# Swap by swap: a nanobody against LolA

The target is the outer membrane lipoprotein carrier protein LolA from Synechococcales.

Target sequence: MSRALRASLVSLLLGSALALPLSGRAVTQAPFDLSERLETALNQSEGNVAALKSLFTPEQFAGLEERYRLFSSRFPQLNWSVRPGTATSDGRSTMQISVSGRRQQDGLSYSFYANQRLAVTTDSGLITNQEILSDQSVMTTAKESLPISLLIPDSVLTGSRYDVDVVVDKPLGDALLAGGLIALTPEQVLGQESPDIQLQPLGGGGLFKSVQAPFQPGIQTWAALLVHPEGVVSVSKQVRVVDDKRQLQP

Starting nanobody, numbered sequentially along the chain: QVQLQESGGGLVQAGGSLRLSCAASGRTDSLAIVGWFRQAPGKEREFVATIVKIGSITYYTDSVKGRFTISRDNAKNTVYLQMNSLKPDDTAVYYCAADEKVSIFSFSREAYDYWGQGTQVTVSS

Predicted complex (target, then binder):
């Protein structure tokens, strides 16, 4: 019963989380109004996804409806913003997608903010391929923002070491801070499930971890939970693991 | 595998105090968080206070801050809610709840797997 309502750590998966960079050269420019059309479609209420579906081929839309409906049901007051971004080095058009929202439950207010850089390829005005180049989210119960810096790279090479740092930017003194950090499985990301994160006291003002990237290309998603007397903060961040240095700065 | 038993409810005049107790039994070592919720007649069950085991970090809903104090006695596996300066609006059935996980939703009743049966608190004017 209550487990379905516990799912809340959400990566914004407008594209397929399983998508890898395109093979070959996708140099087709997106229609100039694609960002405006996507923003309008995302801001439609009540789970009516017809406008959203109309922007994608069926293959690229697969699974997106379920994720969008689930996310929208959890945050009835969402505000999406979509702006054109700088093209990738291989010529793909990009969009910067952000969303903010509020949820009232059991007398408490939750605030959510997420942003994503999405690369797309279009044909005849439809998105025929998509890749999430960066993705991060923050959810909090704090009335005043606990300032957090996510010092986690968007992309790393296979087999390399990289840092996963979640830094509280406010001095805490003899802080009552606890937290934990975990890598999510692809299933946890797609299912929008809150992971079981083991907590520890945090004396150094954050979470600091050095990790080795997998030896195969793919996606790592990190989730952190910070527990502080002023509120709880949940964050997520995607890391692309790539085997070609040209993909580090798409 | 965890049982929670509340005690300490009753009738009290406005301005008075009560202390609620929540005794946990069973596999209590796995509990990460314990909280109090309340339900007034005709209203939905709402969050009151919670205490996270790691660091004994506490949270309160705004309407009880400064008046209520949640605390934990590890030796007795018991969590207390000290309620001072009680108001008629505090009249409700108070429920103890516990869970093995802490999440962003730990202020929502849906985040808790274990519940007590509730204890009535009545504050007369």
């Amino acid at each position: 019963m209550s487990r379905a309502l516990r799912a809340s750590l959400v990566s914004l998966l407008l594209g397929s989380a399983l998508a890898l960079p395109l093979s070959g050269r996708a140099v087709t420019q997106a229609p100039f109004d694609l960002s405006e059309r996507l923003e309008t479609a995302l801001n439609q209420s009540e789970g009516n996804v017809a406008a959203l579906k109309s922007l994608f081929t069926p293959e690229q839309f697969a699974g997106l409806e379920e994720r969008y409906r689930l996310f929208s049901s959890r945050f009835p007051q969402l505000n999406w913003s979509v702006r054109p971004g700088t093209a990738t080095s291989d010529g793909r058009s990009t969009m910067q997608i952000s969303v903010s929202g509020r949820r009232q439950q059991d007398g408490l207010s939750y605030s959510f903010y997420a942003n994503q850089r999405l690369a797309v390829t279009t044909d005849s005005g439809l998105i025929t391929n998509q890749e999430i180049l960066s993705d991060q989210s923050v959810m909090t119960t704090a009335k005043e923002s606990l300032p957090i810096s996510l010092l986690i790279p968007d992309s790393v090479l296979t087999g390399s070491r990289y840092d996963v740092d979640v830094v509280v930017d406010k001095p805490l003194g003899d802080a009552l801070l606890a937290g934990g950090l975990i890598a999510l499985t692809p299933e946890q990301v797609l299912g929008q499930e809150s992971p079981d994160i083991q907590l520890q006291p945090l004396g150094g003002g954050g979470l600091f971890k050095s990790v080795q990237a997998p030896f195969q290309p793919g996606i790592q998603t990190w989730a952190a939970l910070l527990v502080h007397p002023e509120g709880v903060v949940s964050v997520s961040k995607q890391v692309r693991v790539v085997d070609d240095k040209r993909q580090l700065q798409p | 595998q965890v049982q929670l038993q509340e005690s300490g409810g009753g009738l009290v005049q406005a301005g008075g105090s009560l202390r609620l107790s929540c005794a946990a039994s069973g596999r209590t070592d796995s509990l990460a968080i314990v909280g109090w919720f309340r339900q007034a007649p005709g209203k939905e069950r709402e969050f009151v206070a919670t205490i996270v085991k790691i660091g004994s970090i506490t949270y309160y809903t705004d309407s009880v801050k400064g008046r209520f104090t949640i605390s934990r006695d590890n030796a007795k596996n018991t969590v207390y809610l000290q309620m001072n300066s009680l108001k008629p609006d505090d009249t409700a059935v108070y429920y103890c709840a516990a869970d093995e996980k802490v999440s962003i939703f730990s202020f929502s009743r849906e985040a808790y797997d274990y519940w007590g049966q509730g204890t009535q608190v009545t504050v007369s004017s």

All structures and binding effects here are model predictions, so experiments might show something different.

## 1. What does R109P do?

The binder's R109, in CDR3, makes a salt bridge and a backbone hydrogen bond with target D106. Against the starting design, our first reference, proline is predicted to be helpful and is carried forward. P109 only grazes D106, so the contacts do not explain the gain; proline may stiffen the loop in a useful shape.

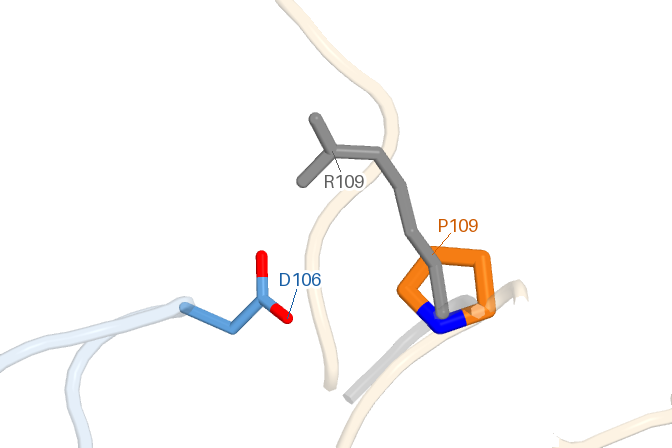
R109P beside target D106, with the old side chain gray, the new one orange and target residues blue. Throughout, dashed lines are the polar contacts of just the one model drawn; some don't hold up in repeat predictions, and the text doesn't count them.

## 2. How does I57P+F105L fare?

I57 in CDR2 rests on target L176 to A178 and V227 to P229, while F105 in CDR3 meets target L5 and M139. The pair is predicted to be very harmful and is dropped. P57 keeps only L176, A178 and V227, L105 shifts to target R6 and Y110, and binder Y59 loses its hydrogen bond to the backbone of target H228. Proline may distort CDR2, though either swap could be responsible.

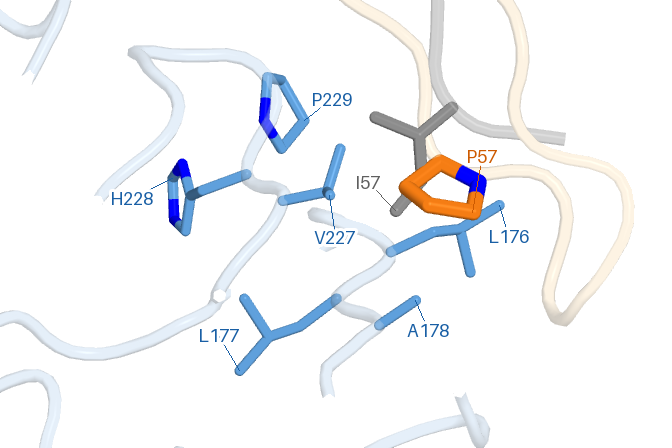
I57P among target L176 to A178 and V227 to P229.

## 3. What happens with D113T?

D113 in CDR3 forms a salt bridge with target R3. Threonine is predicted to be harmless but no better, so the reference stays. T113 has no lasting target contact, which suggests that this bridge contributes little.

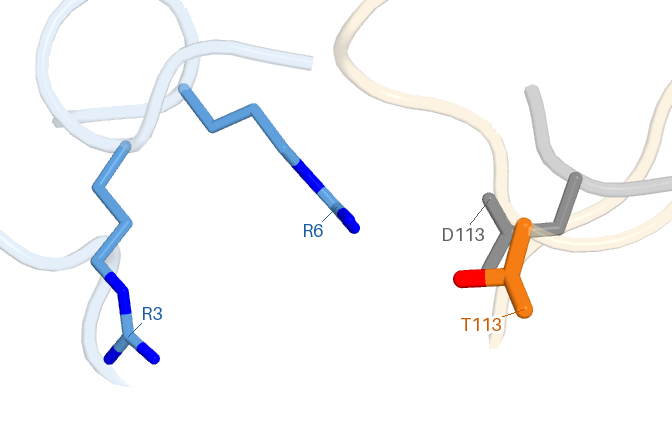
D113T near target R3 and R6.

## 4. And with D113E?

This candidate lengthens the same partner of target R3 while keeping its charge. The prediction is a harmless swap with no gain, and D113 remains. E113 merely brushes target R6, again implying that the bridge is dispensable.

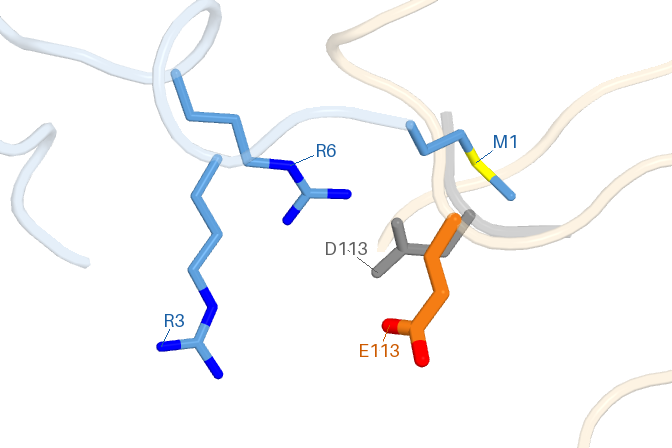
D113E with target M1, R3 and R6.

## 5. What comes of V52I?

V52 in CDR2 lies against target V227. Adding a carbon is predicted to be harmless, without benefit, and is not adopted. I52 touches the same residue, while binder I54 loses target A178; the extra bulk seems to find nothing new to cover.

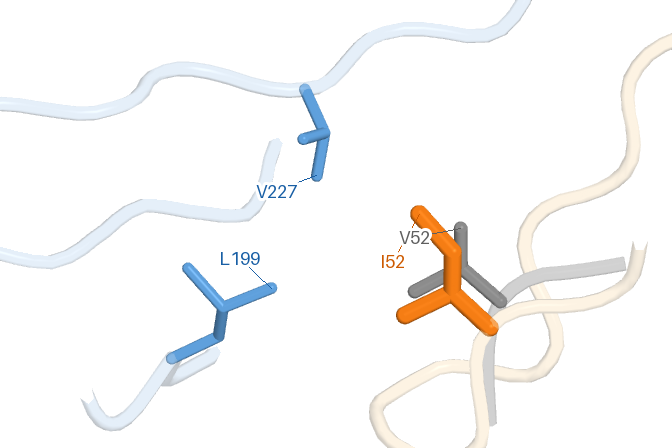
V52I beside target L199 and V227.

## 6. What does S106F do?

The binder's S106, in CDR3, has no stable contact with the target. Phenylalanine is predicted to be helpful and joins the reference. Its ring settles on target T141 and V232, and binder F107 gains target Y110, although binder I57 and I104 shed some contacts. Covering nonpolar surface that serine could not reach probably accounts for the gain.

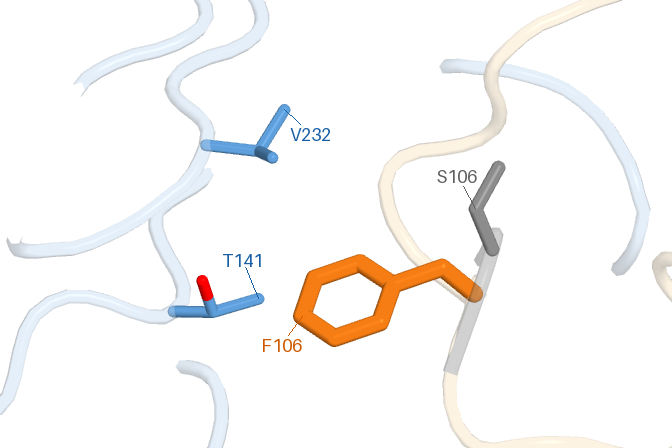
S106F with target T141 and V232.

## 7. How does I104P+F105Y+E110D fare?

All three swaps lie in CDR3. I104 touches target strand residues M139 to T141 and V232 to S234, F105 meets target L5, M139 and Y110, and E110 has a backbone hydrogen bond with target R6. Together the swaps are predicted to be helpful, and this candidate becomes the reference.

P104 keeps target M139, V232 and S234 and adds a backbone hydrogen bond with T141. Y105 rests on target Y110, and D110 retains the bond with R6. Elsewhere, binder Y59 and D62 gain hydrogen bonds to the target backbone at G231 and D106, respectively. Proline may set the loop neatly against the strands, but no single swap can take the credit.

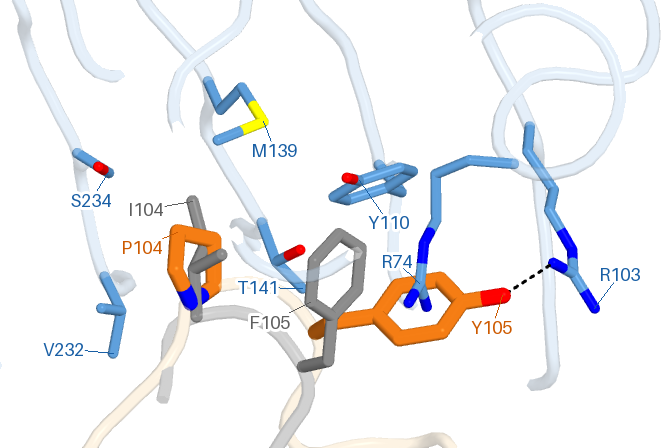
I104P+F105Y with target residues including Y110, M139, T141, V232 and S234.

## 8. What is the effect of K53R?

K53 in CDR2 makes no lasting target contact. Arginine is predicted to be harmless and to add nothing, so lysine stays. Binder T61 gains a hydrogen bond to target D106, but R53 itself finds no partner, which is probably why little changes.

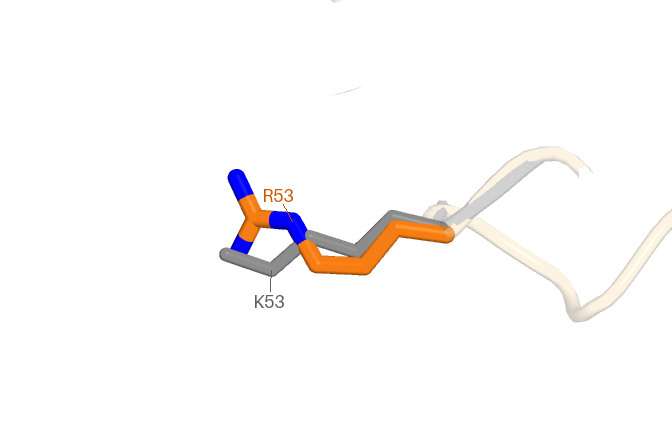
K53R, with no target residue close enough to be drawn.

## 9. What happens with D99G?

D99 in CDR3 forms salt bridges with target R3 and R6. Removing its side chain is predicted to be harmless, with no advantage, and the reference is unchanged. G99 has no steady hold on the target. The bridges may be worth little because pairing charges also costs them contact with water.

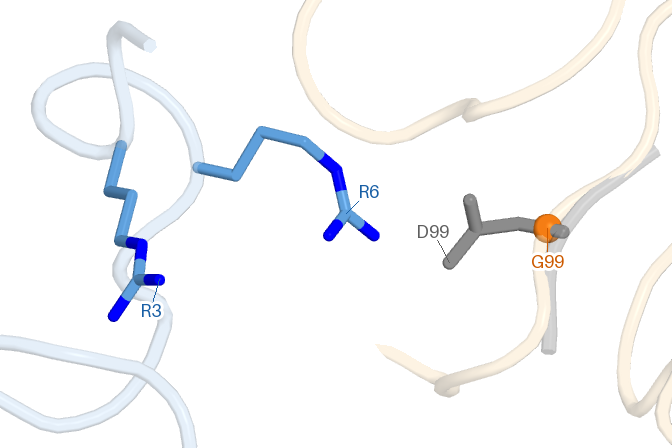
D99G near target R3 and R6.

## 10. What comes of G55I+I57W?

In CDR2, G55 skims target L176 and I57 leans on target V227. Enlarging both is predicted to be harmful, and neither is kept. I55 covers target L176 to A178 and P201, while W57 reaches target V227, G231 and V232 and hydrogen bonds to the H228 backbone. Binder I54, however, loses target A178, L199 and Q200. The added bulk may displace this useful neighbor, though the two swaps' effects cannot be separated.

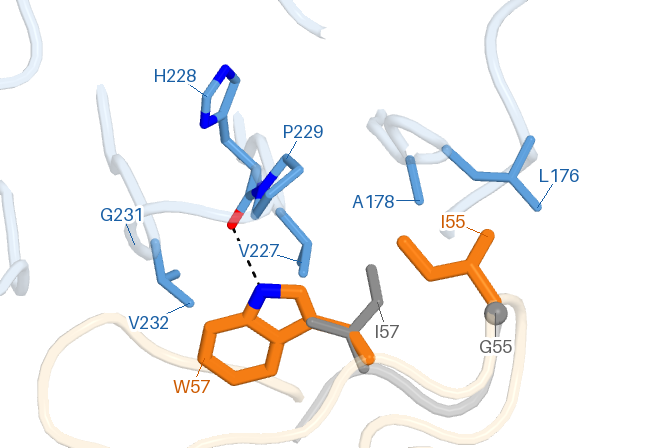
G55I+I57W with target L176, A178, V227 to P229, G231 and V232.

## 11. What does P104L do?

The binder's P104 sits on target M139, V232 and S234, with a backbone hydrogen bond to T141. Leucine is predicted to be harmful, so proline stays. L104 keeps all of these and adds target T140 and V233, while binder V102 loses target V232. Proline's advantage may therefore lie in the loop shape it imposes, since leucine touches more.

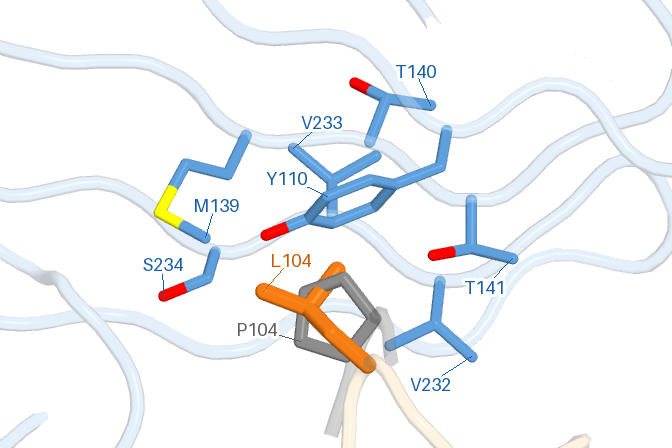
P104L against target Y110, M139 to T141 and V232 to S234.

## 12. What is the effect of F106L?

The binder's F106 now spans target L108, T141 and V232. This swap is predicted to be very harmful and is discarded. L106 reaches only V232, and binder Y59 and D62 lose their hydrogen bonds to target G231 and D106. With both serine and leucine faring worse, the site appears to favor a broad, flat ring.

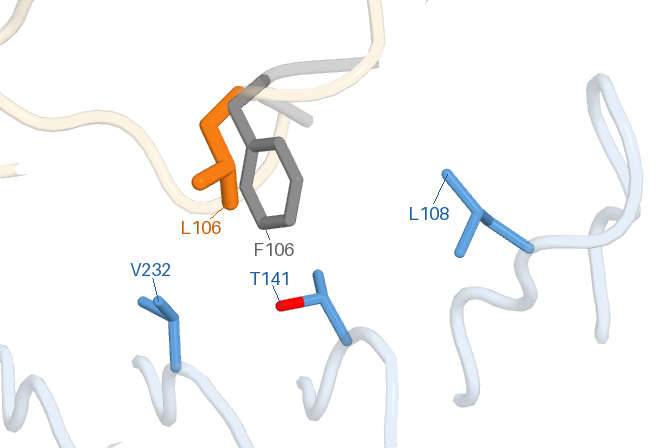
F106L with target L108, T141 and V232.

## 13. How does G55D+P104L fare?

G55 in CDR2 grazes target L176, and P104 in CDR3 engages target M139, T141, V232 and S234. Predicted to be very harmful, the combination is left behind. D55 presses on target L176 and P201, L104 adds target S8, T140 and V233, and binder D62 lets go of target D106 and G107. P104L alone costs less, so G55D probably adds damage, perhaps by placing a charge against nonpolar residues.

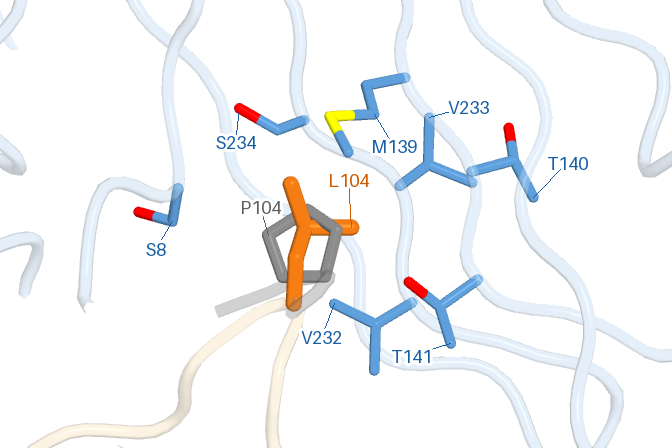
P104L with target S8, M139 to T141 and V232 to S234.

## 14. What happens with Y59G+D113G?

Y59 in CDR2 lies on target G231 and V232 and hydrogen bonds to the backbone of H228 and G231. D113 in CDR3 pairs with target R3. Losing both side chains is predicted to be very harmful, and the reference stands. The candidate cannot be placed reliably on the target, so its contacts are unknown. Since other swaps at 113 are tolerated, Y59G is the likelier cause, though it is not tested alone.

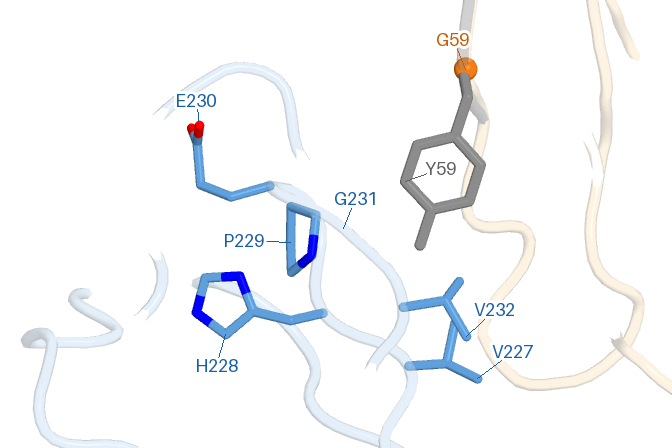
Y59G laid onto the reference's pose, beside target V227 to V232.

## 15. What comes of S56D+D99G?

S56 in CDR2 has no stable target contact, and D99 in CDR3 bridges to target R3 and R6. The pair is predicted to be helpful, and both swaps enter the reference. Neither new residue holds the target, although binder I57 gains target L176 and binder T61 gains target D106. Like-charge pairings ease between binder E46 and target D106 and between binder K101 and target R3, while one appears between binder D62 and target D106. D99G alone makes no difference, which points to S56D or the combination, but the contacts offer no clear reason.

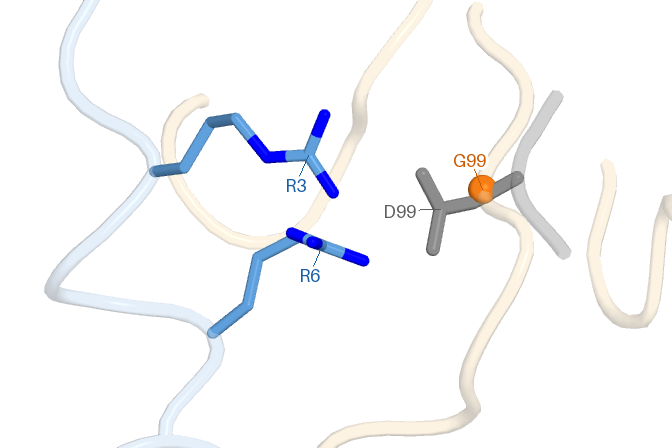
D99G beside target R3 and R6.

## 16. What does I54Y do?

I54 in CDR2 nestles among target A178, L199, Q200 and P201. Tyrosine is predicted to be very harmful, so isoleucine stays. Y54 touches the same residues, while binder I57 loses target L176. The contacts hardly explain so large a drop; a long ring with a polar tip may fit this mostly nonpolar patch poorly.

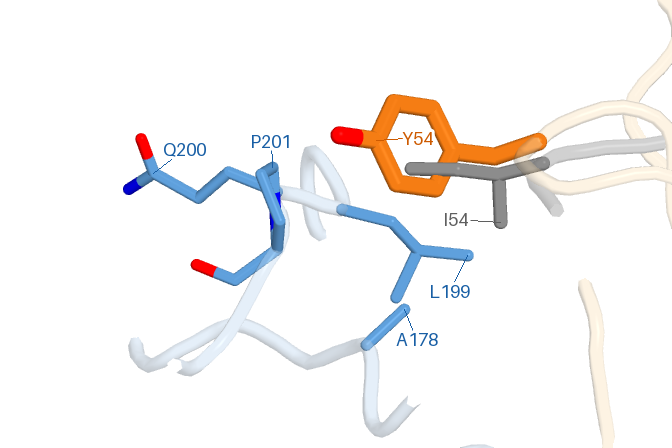
I54Y among target A178, L199, Q200 and P201.

## Which design comes out best?

Candidate 15, carrying S56D+D99G+I104P+F105Y+S106F+R109P+E110D, is predicted to be far better than the start, and its interface is modelled with confidence.

Final sequence: QVQLQESGGGLVQAGGSLRLSCAASGRTDSLAIVGWFRQAPGKEREFVATIVKIGDITYYTDSVKGRFTISRDNAKNTVYLQMNSLKPDDTAVYYCAAGEKVSPYFFSPDAYDYWGQGTQVTVSS

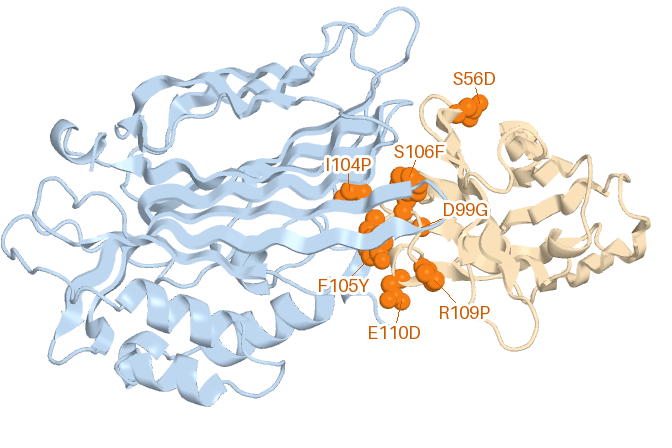
The whole final complex, with the target pale blue, the binder pale orange and side chains that differ from the start as orange spheres.

## What does this target want from a binder?

The predictions favor a CDR3 that lays nonpolar side chains across the target's strands. That means an aromatic ring at binder 106 over target L108, T141 and V232, and proline at binder 104 against target M139, V232 and S234. Proline is also favored at binder 109, perhaps for loop shape. Binder V102, Y105 and F107 extend this surface, though their separate contributions are untested.

In CDR2, the predictions favor isoleucine at 54 against target A178 and L199 to P201, and valine or isoleucine at 52 against target V227. They probably also favor isoleucine at 57 and tyrosine at 59, which hydrogen bonds to the target backbone. Salt bridges from binder 99 and 113 to target R3 and R6 appear optional.

The swaps to avoid, by these predictions, are leucine at binder 104 or 106 and tyrosine at 54. Bulk or charge at 55, proline or tryptophan at 57 and glycine at 59 are also suspect, though only from combined swaps. Touching more target residues does not by itself improve predicted binding.